Target, a prevent-host-death family protein from Streptomycetaceae: MTTTPVEANLSELLQKPTDTIARMQSNAHRGIRLHRRGEEDLYLTTAARAEEAVLAVDSTTRIFVAMMKSDPQAVKILTHVFPDAFPWVRYLPDAAVREFLVEFVETARAAVDLDNVSLLAPVIAAWKSTALVHADPELRQALTEPKGDDLGPVEPPEVPGE

Starting design, a 73-residue minibinder: NEESEEASEEIEARIEFLKQAQQILIEAIERVIQEIKDSEGDPEKREELEDELEQLLKMLIAVTQELIEALSQ

The predicted pose of the binder on its target:
């Protein structure tokens, strides 16, 4: 049975820090989502939970890196299994799935080095958006030229400030 | 309170189970990768090992996702 995430406004933490931290520590996941007016939510958890999450990502990422370094066939196998983690990649051309895999692994390594696995979320979101465009019949038709251009362009994530 | 403590203990046990499952899968994958390297020249053996590797990787991905969710939700 899943529990509902504990949520609070940031002002509650500022006004009643002991009570708010007690709510965070007493729930099963030791975390609390903090809402801010007009800004992105924050997530507060214990250092131990954050470190365990980094270790879980690191452990799996090390296997992916080892496979990618050792054999071109290993990359093919990884791109074949990636739909189990991200079912929407089935809408991407094969070359784009390889690009996502490489970017995902590179970003995961950086996230582990920086002790911040949230760095993966923008990469996943951008590729998911690209895949959803390919899944939309009207958009896919517009992107696919009749002359059989190769794999449709995959728009990379936009760089903020462009 | 007692309900919160029991829920926390169940989550901790699930996390420990998932960590152990992850480690077991990683070790199996490392073994299969080495066996693939050692099977050069035996296409039937290599195909069997690659099928096994694919299944182990699917399980590793699922366990890792469950572990991340258990740790952060």
């Amino acid at each position: 049975m899943t529990t509902t995430p504990v949520e609070a406004n940031l002002s509650e933490l500022l006004q009643k820090p002991t009570d708010t931290i007690a709510r965070m520590q007493s729930n099963a996941h030791r975390g609390i989502r903090l809402h801010r007016r007009g800004e992105e939510d924050l997530y507060l958890t214990t250092a131990a939970r954050a470190e365990e999450a980094v270790l879980a990502v690191d452990s799996t990422t090390r296997i992916f890196v080892a496979m990618m370094k050792s054999d071109p066939q290993a990359v093919k196998i990884l791109t074949h299994v990636f739909p189990d983690a991200f079912p929407w990649v089935r809408y991407l051309p094969d070359a784009a799935v390889r690009e996502f895999l490489v970017e995902f692994v590179e970003t995961a390594r950086a996230a582990v080095d920086l002790d911040n696995v949230s760095l993966l979320a923008p990469v996943i979101a951008a590729w998911k958006s690209t895949a959803l465009v390919h899944a939309d019949p009207e958009l896919r038709q517009a992107l696919t030229e009749p002359k059989g251009d190769d794999l449709g362009p995959v728009e990379p994530p936009e760089v903020p400030g462009e | 309170n007692e309900e919160s403590e029991e829920a926390s203990e169940e989550i901790e046990a699930r996390i420990e189970f998932l960590k152990q499952a992850q480690q077991i899968l990683i070790e199996a994958i490392e073994r299969v990768i080495q066996e693939i390297k050692d099977s050069e020249g035996d296409p039937e053996k290599r195909e069997e090992l690659e099928d096994e590797l694919e299944q182990l990787l699917k399980m590793l991905i699922a366990v890792t996702q469950e572990l991340i969710e258990a740790l952060s939700q």

The site was a largely helical surface of the target, with a hydrophobic stretch (V57, I63, F64, M67, V81, A85) around T60, and charged residues (R30, R49, E52, D84) at its margins. The binder laid two helices across it. Structures and outcomes alike were computed, so every binding change is a prediction rather than a measurement. Below, target residues are labelled as such; all others are the binder's.

The sequence containing E54I/A62R was predicted to bind more tightly than the starting design and became the current lead. Both substitutions were in helix 2. E54 had rested on target V81, whereas I54 packed against target I77 and H80, plausibly a better match for a mostly nonpolar patch. Position 62 made no steady contact before or after. Neither substitution was tested alone.

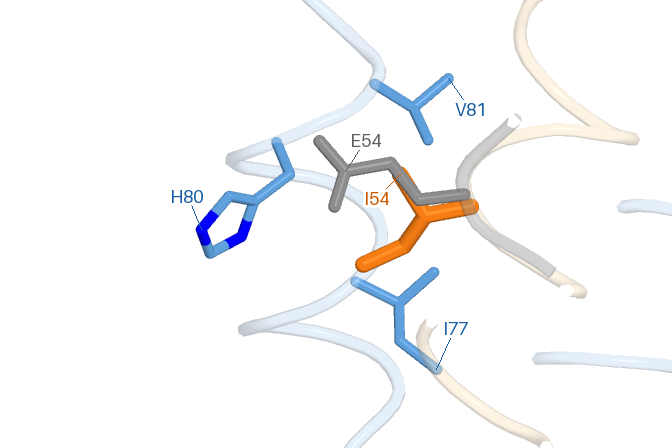
E54I beside target I77, H80 and V81, with the old side chain gray, the new one orange and target residues blue. The close-ups each come from a single predicted structure, whose polar contacts are dashed; the text counts only contacts that most of the models share.

I54E/I61L greatly weakened predicted binding relative to the current lead. E54 kept target I77 but lost H80. In the middle of helix 2, L61 retained isoleucine's contacts with target F64, V81 and A85 and added F82. Nearby, Q65 lost its hydrogen bond to the target A85 backbone. These modest shifts did not clearly explain so large a drop.

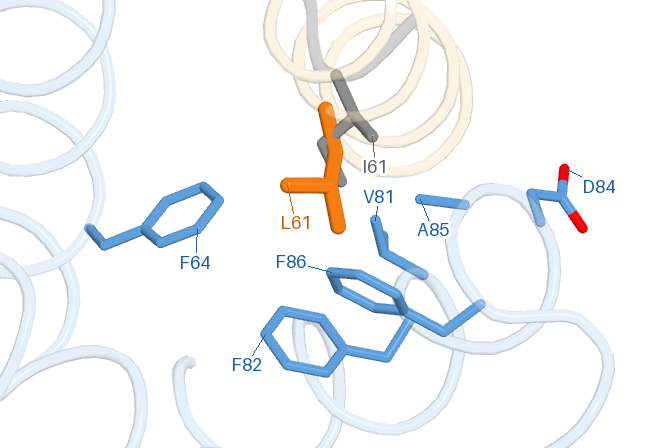
I61L among target F64, V81, F82, D84, A85 and F86.

Q22D/E30L/I61V came out far behind the current lead in the predictions. On helix 1, Q22 had hydrogen-bonded to target T60 and the target A56 backbone; the shorter D22, which lacks an amide donor, only grazed T60. L30 stayed on target I63, while the smaller V61 lost target V81. Both losses may have contributed.

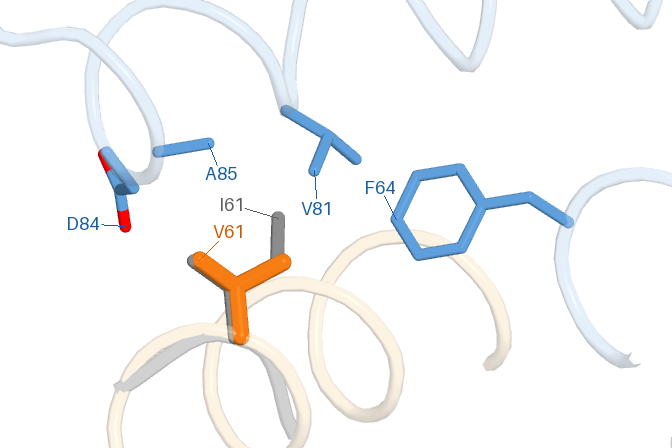
I61V with target F64, V81, D84 and A85.

With E50M/Q65M/L71N applied, predicted binding fell sharply, and no reliable complex emerged. In helix 2, E50 had touched target Q73 and I77, Q65 had bonded to the target A85 backbone, and L71 had packed against target R49, E52 and A53. A small, polar asparagine would probably replace that packing poorly, though the cause could not be assigned.

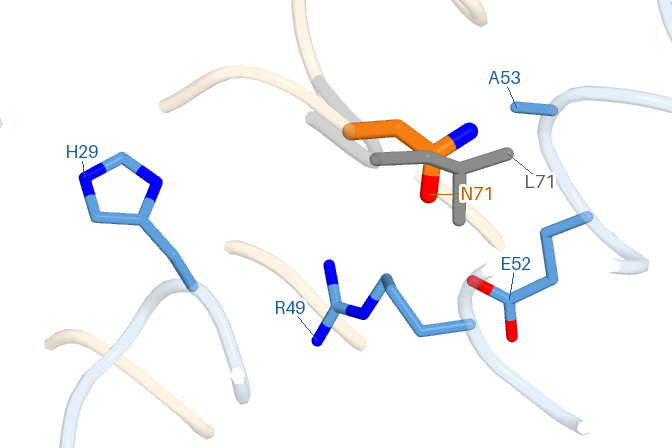
L71N near target H29, R49, E52 and A53.

Mutant I61L/Q65L/S72Q was predicted to enhance affinity and became the current lead, with I54 and R62 carried forward. L61 traded target V81 for F82 and F104 while keeping F64 and A85. L65 gave up glutamine's backbone hydrogen bond and packed on target F86. Q72, like the serine before it, hardly touched the target, but R62 now formed a salt bridge and a backbone hydrogen bond with target D84. Leucines meeting a phenylalanine cluster offered a likely explanation. Since I61L had also appeared in a much poorer mutant, its effect may have depended on its neighbours.

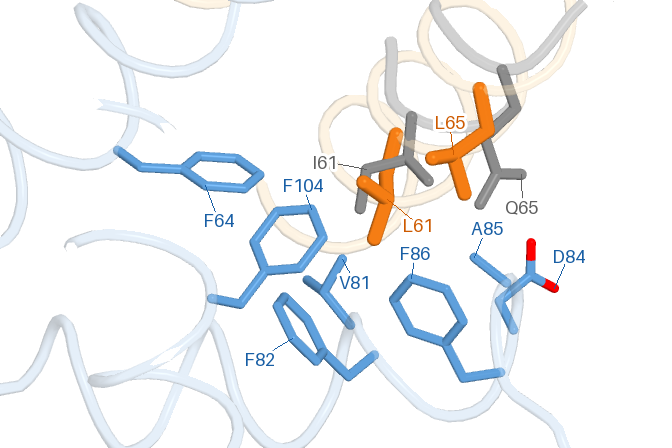
I61L and Q65L with target F64, V81, F82, D84, A85, F86 and F104.

The sequence containing A7S/I54E bound about as tightly as the current lead in the model and was not kept. Early in helix 1, S7 lost a faint contact with target T3. I54 by now only brushed target I77 and V81, and E54 was similarly marginal, which may explain the tolerance. R62 lost its backbone hydrogen bond without evident cost.

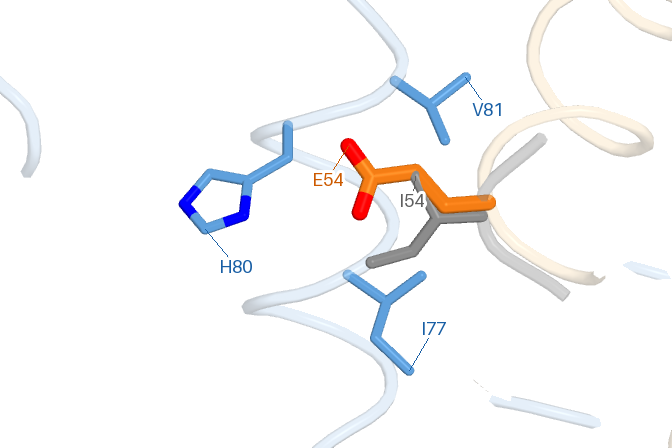
I54E beside target I77, H80 and V81.

L65G/I68K markedly weakened predicted binding. Glycine removed the packing on target F86 and tends to destabilize helices. One turn along, I68 had packed on target V57, which the charged K68 scarcely reached. L61 also lost target F82, so the hydrophobic face of helix 2 appeared broadly eroded.

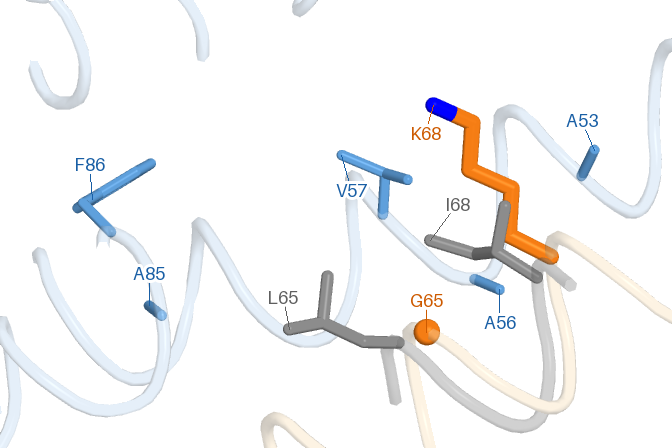
I68K and L65G with target A53, A56, V57, A85 and F86.

E30Q/Q73E was predicted to fall far behind the current lead. Q30 still packed on target I63, and the C-terminal E73 stayed on target H29, adding a hydrogen bond through its backbone. Only the R62 backbone hydrogen bond to target D84 disappeared, so the contacts did not account for the result.

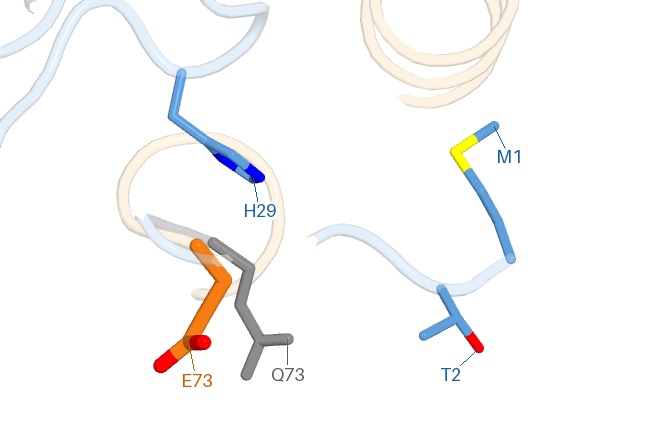
Q73E near target M1, T2 and H29.

With L61S/Q72F, predicted binding went down. The small, polar S61 touched target D84 and A85 but none of leucine's three phenylalanines, and L65 lost target F86. At the end of helix 2, F72 gained packing on target Y43, R49 and A53. That gain apparently fell short of replacing the central hydrophobic contacts.

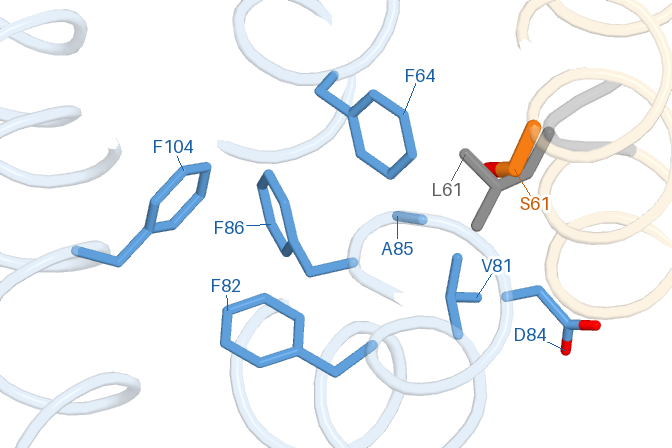
L61S among target F64, V81, F82, D84, A85, F86 and F104.

Mutant V32T/Q73N was predicted to roughly preserve affinity, and the current lead stayed. Position 32, in helix 1, had no steady target contact with either side chain. N73 kept the packing on target H29 and added a hydrogen bond through its backbone, suggesting that a shorter neutral amide served about equally well.

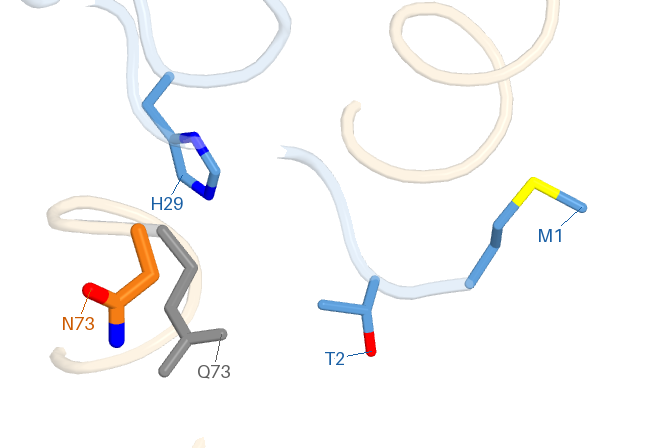
Q73N near target M1, T2 and H29.

The sequence containing A7M/Q22Y/L65V was expected to bind far more loosely, and its placement on the target was uncertain. A7 had been peripheral, but bulky tyrosine probably could not reproduce the Q22 bonds to target A56 and T60. The shorter valine may also have struggled to reach target F86.

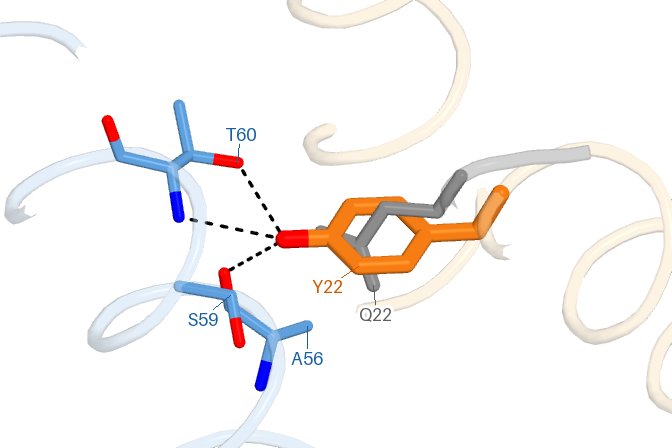
Q22Y beside target A56, S59 and T60.

E30K/K58E/A70G severely weakened predicted binding, leaving no trustworthy pose. E30 had rested on target I63, K58 on target V81 and D84, and the A70 backbone had bonded to target H29. Glutamate at 58 might have repelled target D84, and glycine might have frayed the end of helix 2.

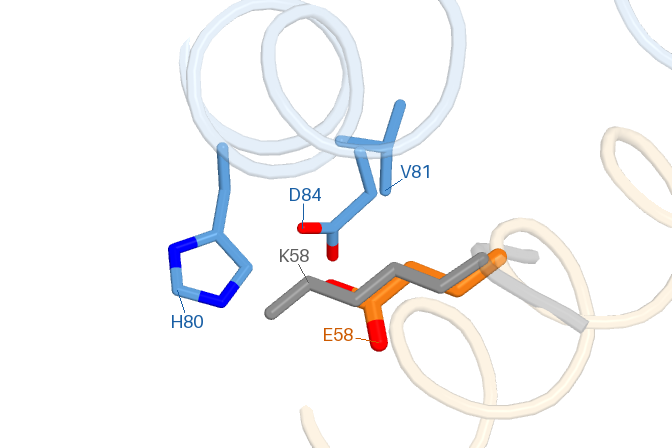
K58E near target H80, V81 and D84.

I26L/E30R/L65M came out behind the current lead in the model. L26 on helix 1 kept target S59 and I63, R30 kept target I63, and M65 touched target A85 as well as F86. However, L60 lost target I63, L61 lost target F82, and K19 stopped packing on target E52. The new side chains may have shifted how the helices sat.

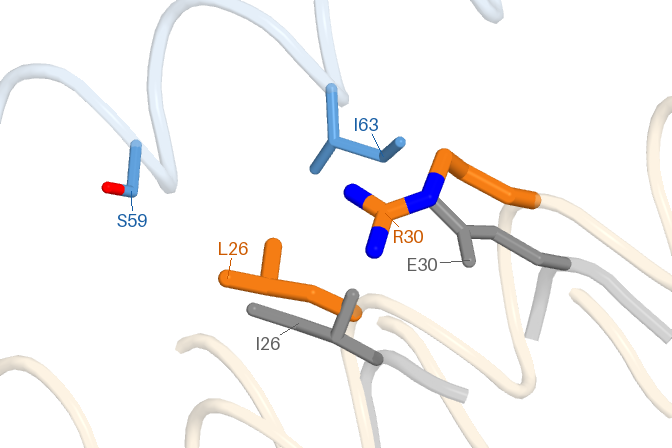
I26L and E30R beside target S59 and I63.

With A7I/T64Q/L71R applied, predicted binding dropped steeply, and no dependable complex was obtained. A7 had only skimmed target T3. In mid-helix 2, T64 had both packed against and hydrogen-bonded to target T60, a spot perhaps too tight for glutamine. R71 would have replaced leucine's packing with a positive charge beside target R49.

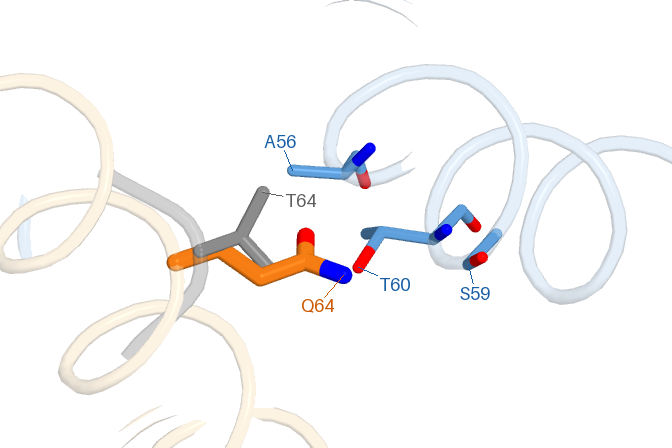
T64Q near target A56, S59 and T60, with the mutant laid onto the earlier design's pose.

Mutant Q22E/I26M/E30D was predicted to lower affinity greatly. E22 packed on target A56 but made neither of glutamine's hydrogen bonds. M26 retained target S59 and I63, while the shorter D30 lost steady contact. Glutamate matches glutamine in length, so the missing bonds suggested that position 22 needed the amide donor as well as the reach.

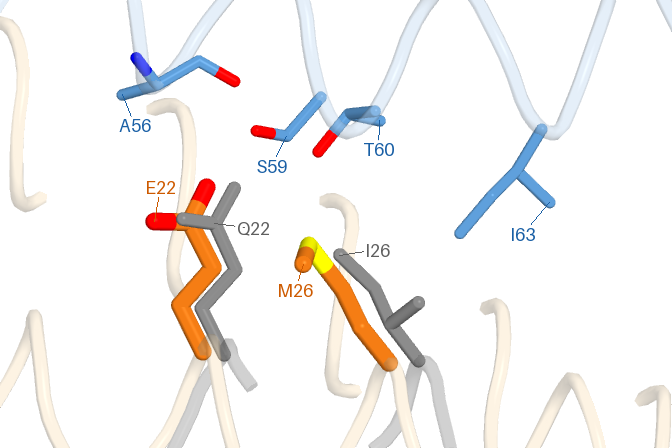
Q22E and I26M with target A56, S59, T60 and I63.

The sequence containing L53M/T64V/Q73Y bound much more loosely in the model. In helix 2, M53 packed on target M67 and I77, where leucine had only grazed M67. Y73 reached target P5. V64 kept threonine's shape and its packing on target T60, but had no hydroxyl for the hydrogen bond, a plausible cost despite the added contacts.

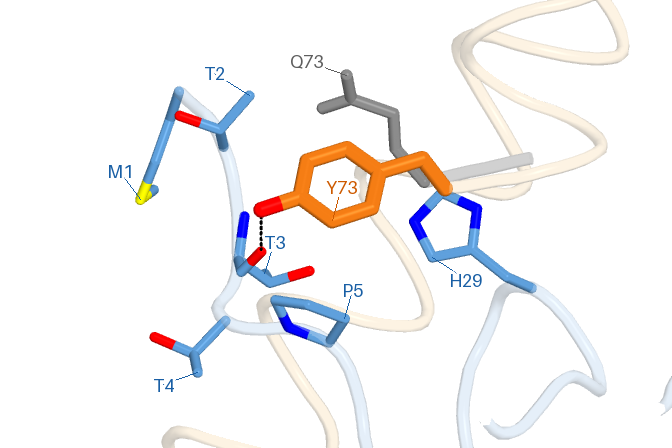
Q73Y with target M1, T2, T3, T4, P5 and H29.

E12S/L65E strongly weakened predicted binding. On helix 1, E12 had formed salt bridges with target R30 and R49, which the short, neutral serine could not make. E65 left target F86, and R62 lost its salt bridge to target D84. Charge pairing and hydrophobic packing thus seemed to suffer together.

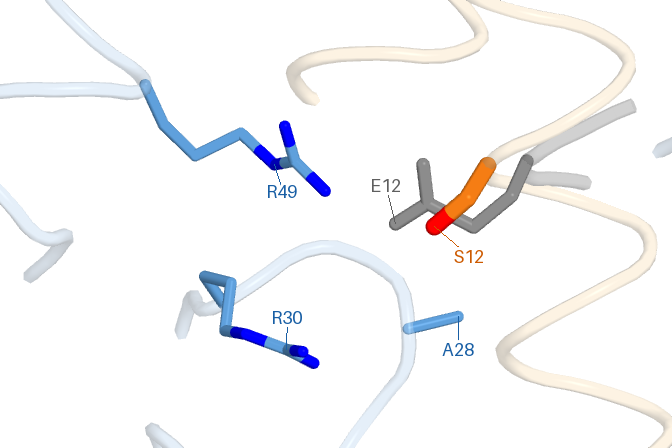
E12S near target A28, R30 and R49.

K58H/L65H was predicted to land far behind the current lead. H58 kept lysine's contacts with target V81 and D84 and added a hydrogen bond to D84. H65, though, made no steady contact, and L61 lost target F82. Retreat from the phenylalanines was the likelier cause.

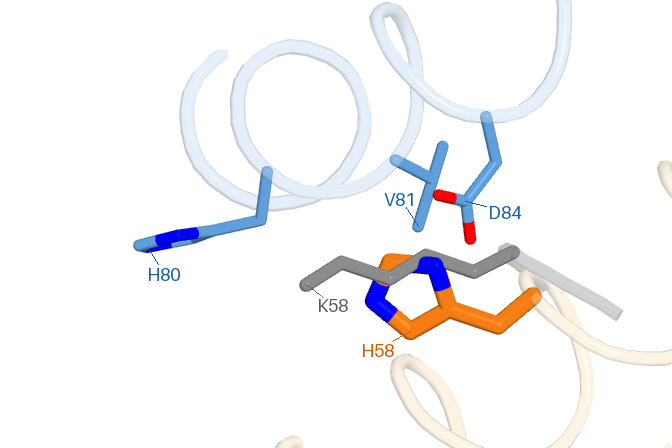
K58H near target H80, V81 and D84.

With I54V/L67D, predicted binding went far down, and the binder could not be placed reliably. I54 had been marginal, and even glutamate there had been tolerated on this lead. Suspicion therefore fell on L67D, which put a charge where helix 2 had packed on target A56.

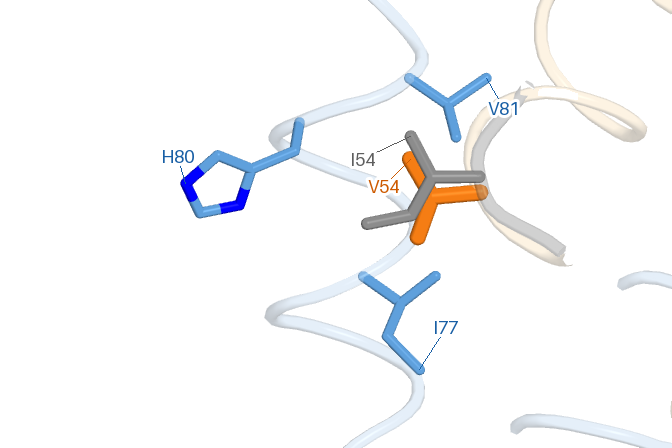
I54V near target I77, H80 and V81, with the mutant laid onto the earlier design's pose.

The best design overall carried E54I/I61L/A62R/Q65L/S72Q. It was predicted to bind far better than the starting design, with a confidently modelled interface.

Final sequence: NEESEEASEEIEARIEFLKQAQQILIEAIERVIQEIKDSEGDPEKREELEDELIQLLKMLLRVTLELIEALQQ

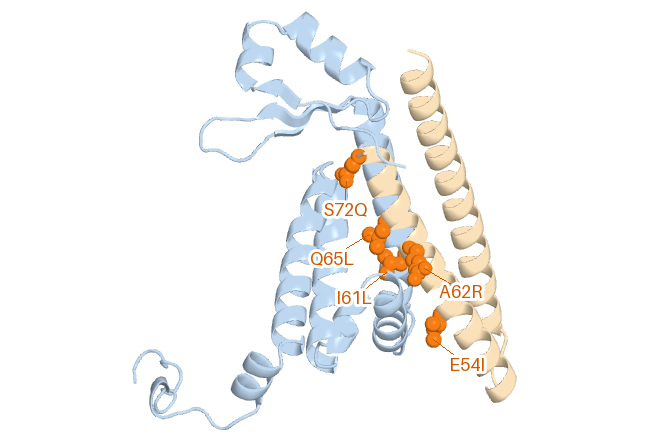
The whole final complex, with the target pale blue, the binder pale orange and side chains that differ from the start as orange spheres.

Every mutant combined substitutions, so preferences at single positions remained inferences. The predictions favored a continuous hydrophobic face on helix 2: leucines at 61 and 65 against target F64, F82, F104 and F86, supported by L57 on target F64 and M67, L67 on target A56, I68 on target V57, and L71 on target R49, E52 and A53. They also favored specific polar partners: an amide at 22 and a small hydroxyl side chain at 64 for target T60, an acid at 12 for target R30 and R49, and basic residues at 19 for target E52 and at 58 and 62 near target D84.

Positions 7, 32, 54 and 73 tolerated some change, whereas every mutant that replaced E30 fared worse, for reasons the contacts left unclear. The predictions argued against shrinking or charging the hydrophobic face, removing the hydrogen bonds to target T60, and giving up central contacts for extra packing at the edges.